The target is [ribosomal protein bS18]-alanine N-acetyltransferase, an enzyme that acetylates the N-terminus of bS18. Its binding site spans strands and loops rich in aromatic and acidic side chains, and the binder is a nanobody.

Target sequence: MRKSMMDIQLRKATLADLDGIMEVEVQSFTLPWSREAFYNEFVKNHFAVYFVLEDKERIIGYCGVWLVVDEAHITNIAVLPEYRGQKLGELLLRSMMEFASESGAKSMTLEVRVSNTIAQSLYKKLGFFEGGIRKNYYSDNQEDALVMWVNL

Starting nanobody: EVQLVESGGRLVRTGGSLRLSCAASGFTREPDIMGWFRQAPGKEREVVAAINIRNGRATHASFVKGRFTISRDNAKNTVYLQMNSLKPEDTAVYYCAAAYVSGRGAGEPLFYWGQGTQVTVSS

The predicted pose of the binder on its target:
């Protein structure tokens, strides 16, 4: 019998998680959001809700969503590099979809690079369908974004 | 500089109607969402209605469904809240908000508030 060396917990984030979220952010992205941006998501943005993945007491991933009455808009999903390849991003998204539905959302949307076929396949597996193109959305290389939607 | 200026708040009687306006200026690109929030004395600010600017879809909180309608004048960068069948519990300061939802490619999310307009509903 394989013993688990991880104790993964998924929970709604609070402001106390800000330092842990920043650690995930800076390790996940070459152009991370500022600490102030996340602070404002917790204290000023009445749409925003975050979930974190915790291994024991370490924050190892997060997902952000804006709940706009009956629409949910995913802002970001990130998992620490050493925890990738274990479907934890999928776990975050599935859990956020359940939370959004329980909170009254009827649909959820996200943006994804048109070149990111792996992520697109995951989203289609979860029931997302193609909803349009945002031209030149990604500022780094002017890549278009595929907008995807799912009914909840 | 982004500015949101609400107008139209005043005293009305129970059962009355009122139309709020929010004039938006200073955007370098259109926001993704505009909406109305309200805050009654001693209570937290709560969402009343929102409109997705990209697709025009309007959504409303259940406590105002059938009574309030959010709408937008695309030509004037103005968002409205039509308030019908007003009740004393609708008494609050009403705030316009504009938001940029940011996926990873569009920079940080931004959220802007107006100064608010007082609506008072008397018996």

All structures and binding effects here are predictions, and experiments might show otherwise. Numbering is sequential along each chain, with no antibody scheme. Each mutant is built on the parent, the best design so far. Mutated residues belong to the binder, and the partners they contact belong to the target.

## Mutant 1

Problem: Arg57 in CDR2 forms salt bridges with target Asp70 and Glu71. What does p.Arg57Asn do?

Solution: Computed binding holds about level, and the parent stays. Asn57 only grazes Glu71, so those bridges seem to add little net benefit.

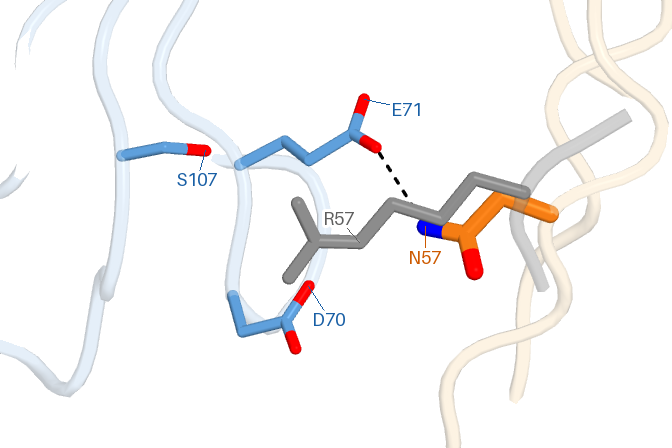
The p.Arg57Asn mutation, with the old side chain gray, the new one orange, and target Asp70, Glu71 and Ser107 blue. Only one of the repeated predictions is pictured each time, with dashes for its possible hydrogen bonds; the description keeps to bonds found in a majority of the models.

## Mutant 2

Problem: Arg54 in CDR2 pairs with target Glu111 but lies against the similarly charged Arg134. How does p.Arg54Phe fare?

Solution: Computed binding goes up sharply, making this the parent. Phe54 rests on Gly132, Ile133, Arg134 and Val147. Removing repulsion and covering this patch with a flat ring probably outweigh the lost salt bridge.

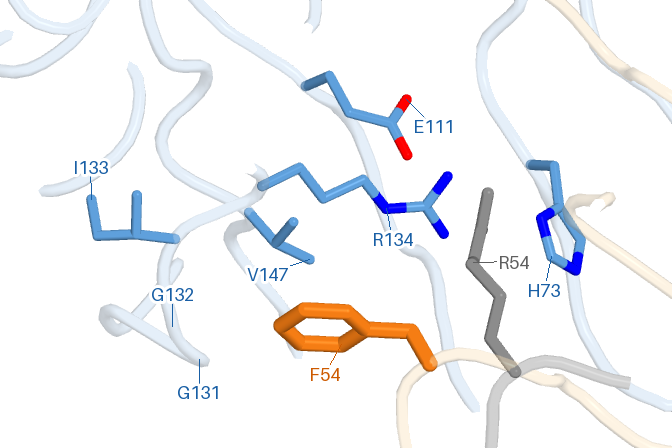
The p.Arg54Phe mutation beside target Glu111, Gly132, Ile133, Arg134 and Val147.

## Mutant 3

Problem: The backbone of Gly107 in CDR3 hydrogen-bonds to target Trp33. What follows from p.Gly107Ile?

Solution: Computed binding goes down steeply, so glycine stays. Ile107 makes no lasting target contact. The loop may need a backbone shape or tight fit that glycine allows.

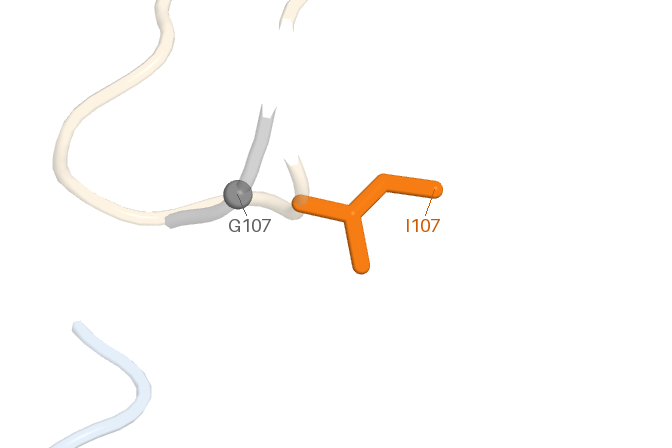
The p.Gly107Ile mutation, with no target residue near enough to draw.

## Mutant 4

Problem: In CDR3, Arg104 bridges to target Glu25, hydrogen-bonds to Asn76 and touches Phe29 and Trp33. Phe111 meets Asn45, Phe47 and Trp66. What do p.Arg104Pro and p.Phe111Ile do together?

Solution: Computed binding goes up, and both carry forward. Pro104 sits against Phe29, Trp33 and Asn76, Ile111 keeps Phe47 and Trp66, and binder Ala106 gains target Tyr138. Compact nonpolar residues may suit these aromatic surfaces, though neither mutation can be credited alone.

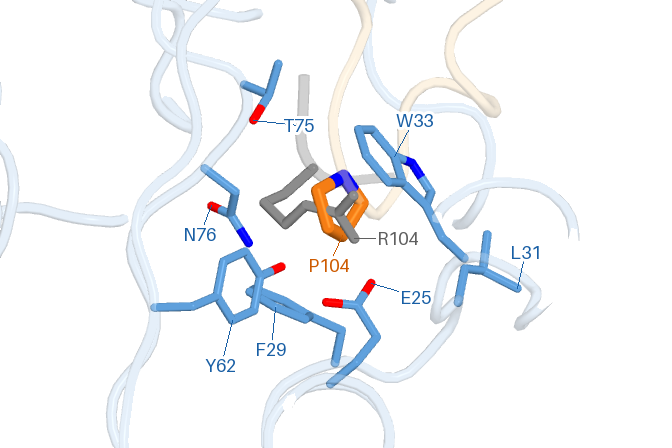
The p.Arg104Pro mutation near target Glu25, Phe29, Trp33 and Asn76.

## Mutant 5

Problem: Thr59 in CDR2 touches target Val69 and hydrogen-bonds to Asp70, while Ala99 in CDR3 meets Trp66. What about p.Thr59Pro with p.Ala99Tyr?

Solution: The pair sends computed binding down and is dropped. Pro59 contacts Val69 and Glu71 but loses the hydrogen bond. Tyr99 adds target Phe47 as binder Ile111 loses it, suggesting that the ring displaces its neighbor.

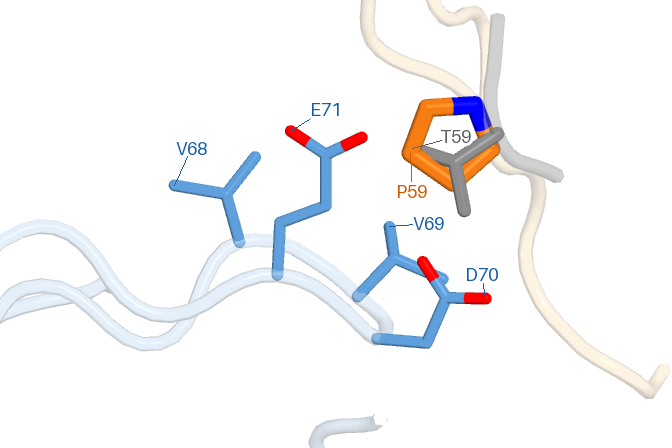
The p.Thr59Pro mutation beside target Val69, Asp70 and Glu71.

## Mutant 6

Problem: Asp32 in CDR1 bridges to target Arg134 near the like-charged Glu111, and Ala50 in CDR2 brushes Val68. What happens with p.Asp32Met and p.Ala50Ile?

Solution: Computed binding goes far down, and neither is kept. Met32 reaches His73 and Glu111, and Ile50 meets Val68 and Glu71, while binder Ile33 loses Val68. The missing salt bridge, crowding, or both could be responsible.

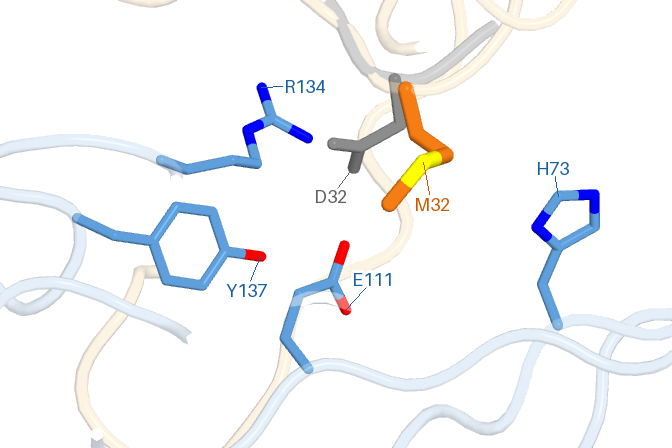
The p.Asp32Met mutation among target His73, Glu111 and Arg134.

## Mutant 7

Problem: In CDR2, Asn52 skims target Glu71 and His73, while Phe54 covers Gly131 through Arg134 and Val147. How do p.Asn52Asp and p.Phe54Tyr compare?

Solution: With computed binding down, the parent stands. Tyr54 hydrogen-bonds to the Ile133 backbone, but Asp52 puts a negative charge beside Glu71. Repulsion may contribute, as may the cost of stripping water from the hydroxyl.

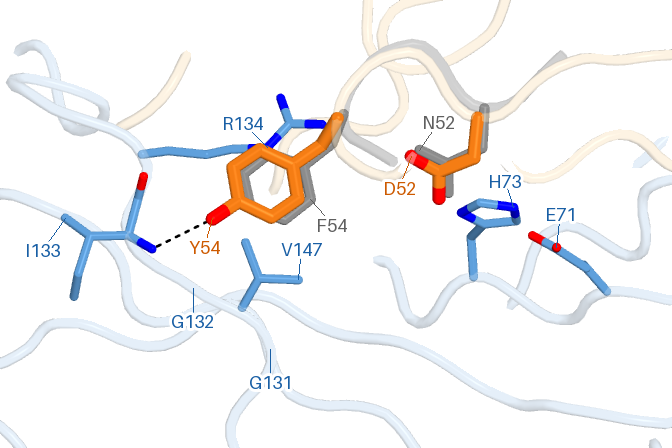
The p.Asn52Asp and p.Phe54Tyr mutations near target Glu71, Ile133 and Arg134.

## Mutant 8

Problem: Ile33 in CDR1 lies against target Val68 and His73. What is the effect of p.Ile33Thr?

Solution: Computed binding goes down, so isoleucine remains. Thr33 has no stable partner, and binder Ala99 loses target Trp66. A smaller, more polar residue probably leaves this spot underfilled.

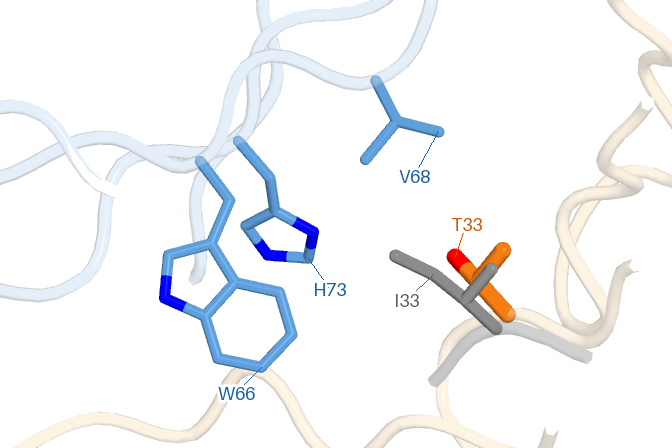
The p.Ile33Thr mutation beside target Trp66, Val68 and His73.

## Mutant 9

Problem: In CDR3, Gly105 makes backbone hydrogen bonds to target Ser139. Glu108 hydrogen-bonds to Ser34 and touches Trp33 and Ala37. Where do p.Gly105Ala and p.Glu108Lys lead?

Solution: They take computed binding down and are set aside. Ala105 keeps its bonds and adds Tyr138, whereas Lys108 retains only Ala37. Lysine cannot accept hydrogen bonds as glutamate does, making it the likelier, though unproven, cause.

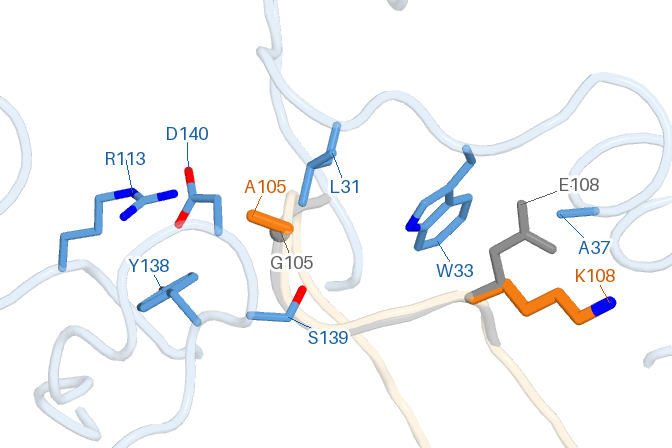
The p.Gly105Ala and p.Glu108Lys mutations near target Trp33, Ala37, Tyr138 and Ser139.

## Mutant 10

Problem: Ile111 in CDR3 contacts target Phe47 and Trp66. Does p.Ile111Leu matter?

Solution: It does: computed binding goes down, and Ile111 stays. Leucine reaches only Phe47. The two residues are isomers, so the position of the branch probably decides the fit.

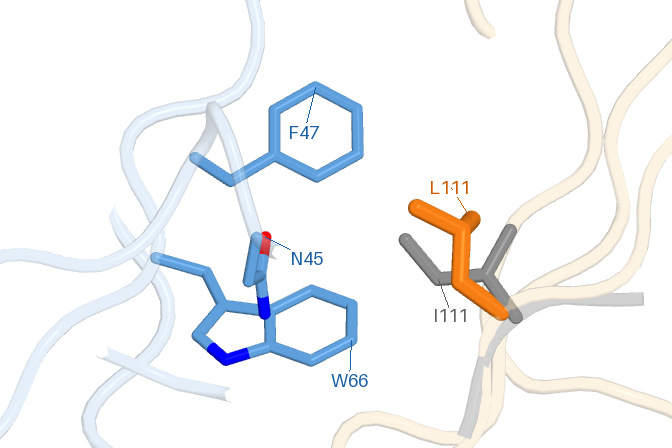
The p.Ile111Leu mutation beside target Asn45, Phe47 and Trp66.

## Mutant 11

Problem: Phe54 covers the target patch around Gly132, and Arg57 bridges to Asp70 and Glu71. What comes of p.Phe54Tyr with p.Arg57Asn?

Solution: Computed binding goes down, leaving the parent in place. Tyr54 hydrogen-bonds to the Gly131 and Ile133 backbones, and Asn57 hardly reaches Glu71. Since p.Arg57Asn alone is neutral on an earlier parent, suspicion falls on the hydroxyl, whose bonds may not repay its burial.

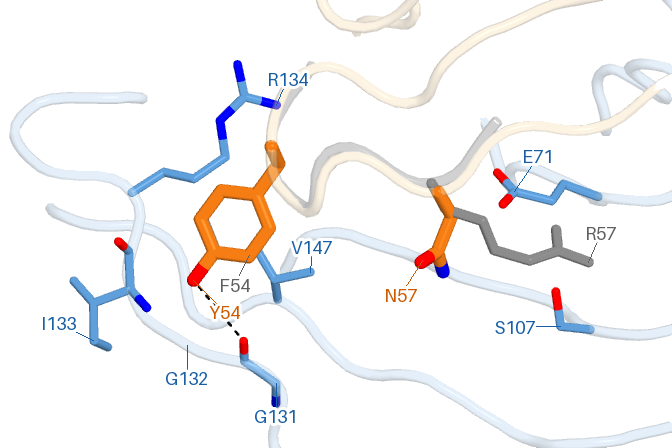
The p.Phe54Tyr and p.Arg57Asn mutations near target Glu71, Gly131 and Ile133.

## Mutant 12

Problem: Ile33 touches target Val68 and His73, while Val101 in CDR3 nestles among Trp66, His73 and Thr75. What do p.Ile33His and p.Val101Tyr bring?

Solution: Down goes computed binding, and both are discarded. His33 trades Val68 for a hydrogen bond to Glu71, and Tyr101 loses Thr75. Rings may fit here less well than branched aliphatic groups.

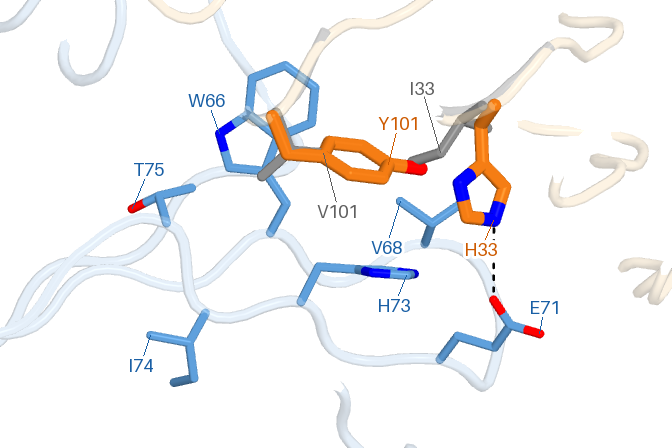
The p.Ile33His and p.Val101Tyr mutations among target Trp66, Val68, Glu71, His73 and Thr75.

## Mutant 13

Problem: Arg29 in CDR1 sits near the positive target Arg134, and Val101 meets Trp66, His73 and Thr75. How do p.Arg29Ser and p.Val101Leu fare?

Solution: The parent holds, as computed binding goes down. Ser29 escapes the repulsion but finds no partner. Leu101 loses Thr75, as tyrosine does, hinting that valine's shape matters, although the two mutations are not separated.

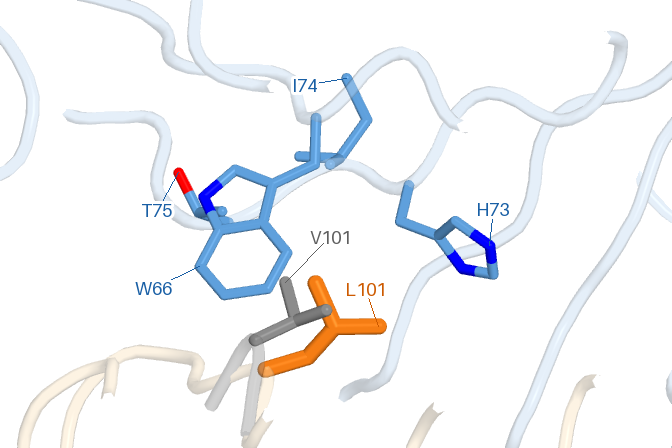
The p.Val101Leu mutation beside target Trp66, His73 and Thr75.

## Mutant 14

Problem: Arg57 pairs with target Asp70 and Glu71. What does the nonpolar swap p.Arg57Leu do?

Solution: Computed binding is essentially unchanged, and arginine stays. Leu57 merely brushes Glu71. These salt bridges again look dispensable, perhaps because water competes for the charges.

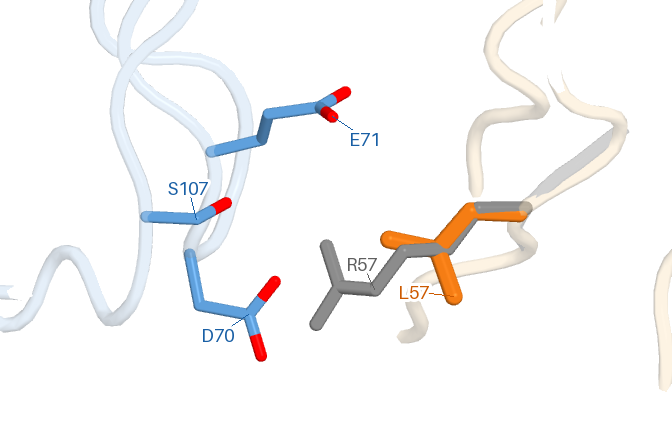
The p.Arg57Leu mutation near target Asp70, Glu71 and Ser107.

## Mutant 15

Problem: In CDR3, Gly107 hydrogen-bonds to target Trp33, and Pro109 rests on Trp33, Glu41 and Trp66. What follows from p.Gly107Val with p.Pro109Ile?

Solution: Computed binding goes down heavily, so neither carries forward. Val107 keeps the backbone bond and Ile109 even adds Thr75, so their contacts do not explain it. Binder Ile33 and Pro104 lose target Val68 and Trp33 respectively, possibly reflecting a strained loop.

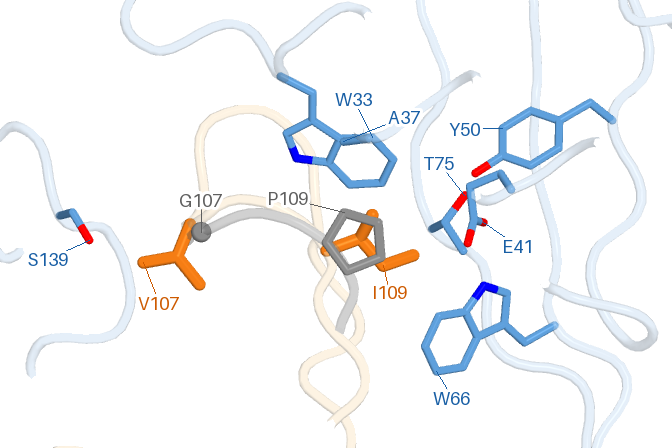
The p.Gly107Val and p.Pro109Ile mutations among target Trp33, Glu41, Trp66 and Thr75.

## Mutant 16

Problem: Asn55 in CDR2 has no regular partner, and Ser102 in CDR3 skims target Trp33, Thr75 and Tyr137. What happens with p.Asn55Ser and p.Ser102Gly?

Solution: Computed binding goes up, and both are kept. Ser55 settles against Trp149, while Gly102 makes the same faint contacts as serine. The gain may come from the new packing or from a more relaxed CDR3 backbone.

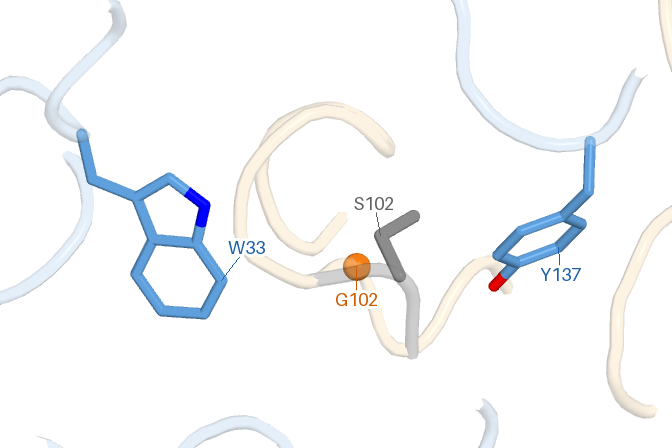
The p.Ser102Gly mutation near target Trp33 and Tyr137.

## What the target wants

The best design combines p.Arg54Phe, p.Asn55Ser, p.Ser102Gly, p.Arg104Pro and p.Phe111Ile, with computed binding far above the start.

Final nanobody: EVQLVESGGRLVRTGGSLRLSCAASGFTREPDIMGWFRQAPGKEREVVAAINIFSGRATHASFVKGRFTISRDNAKNTVYLQMNSLKPEDTAVYYCAAAYVGGPGAGEPLIYWGQGTQVTVSS

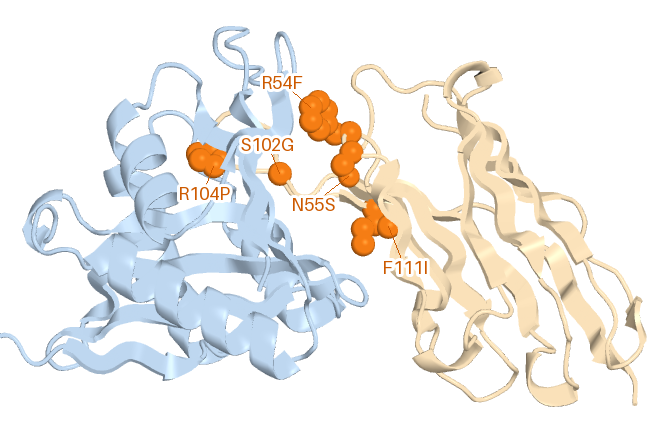
The final complex, with the target pale blue, the binder pale orange and side chains that differ from the start as orange spheres.

The predictions favor close nonpolar fit. The clearest cases are binder Phe54 on the target patch around Gly132, Ile33 beside His73, and Ile111 across Phe47 and Trp66. Paired mutations suggest, less firmly, keeping binder Ala99, Val101, Pro104 and Pro109 against the target's aromatics, with small residues at 55 and 102.

The favored design also retains polar links from binder Asp32, Thr59, Gly105 and Glu108 to target Arg134, Asp70, Ser139 and Ser34, respectively. Binder position 57 tolerates losing its charge.

In the binder, the predictions argue against branched replacements for Gly107, arginine or tyrosine at 54, polar residues at 33, leucine at 111 and probably extra bulk at 101. An added hydrogen bond or contact does not by itself raise computed binding.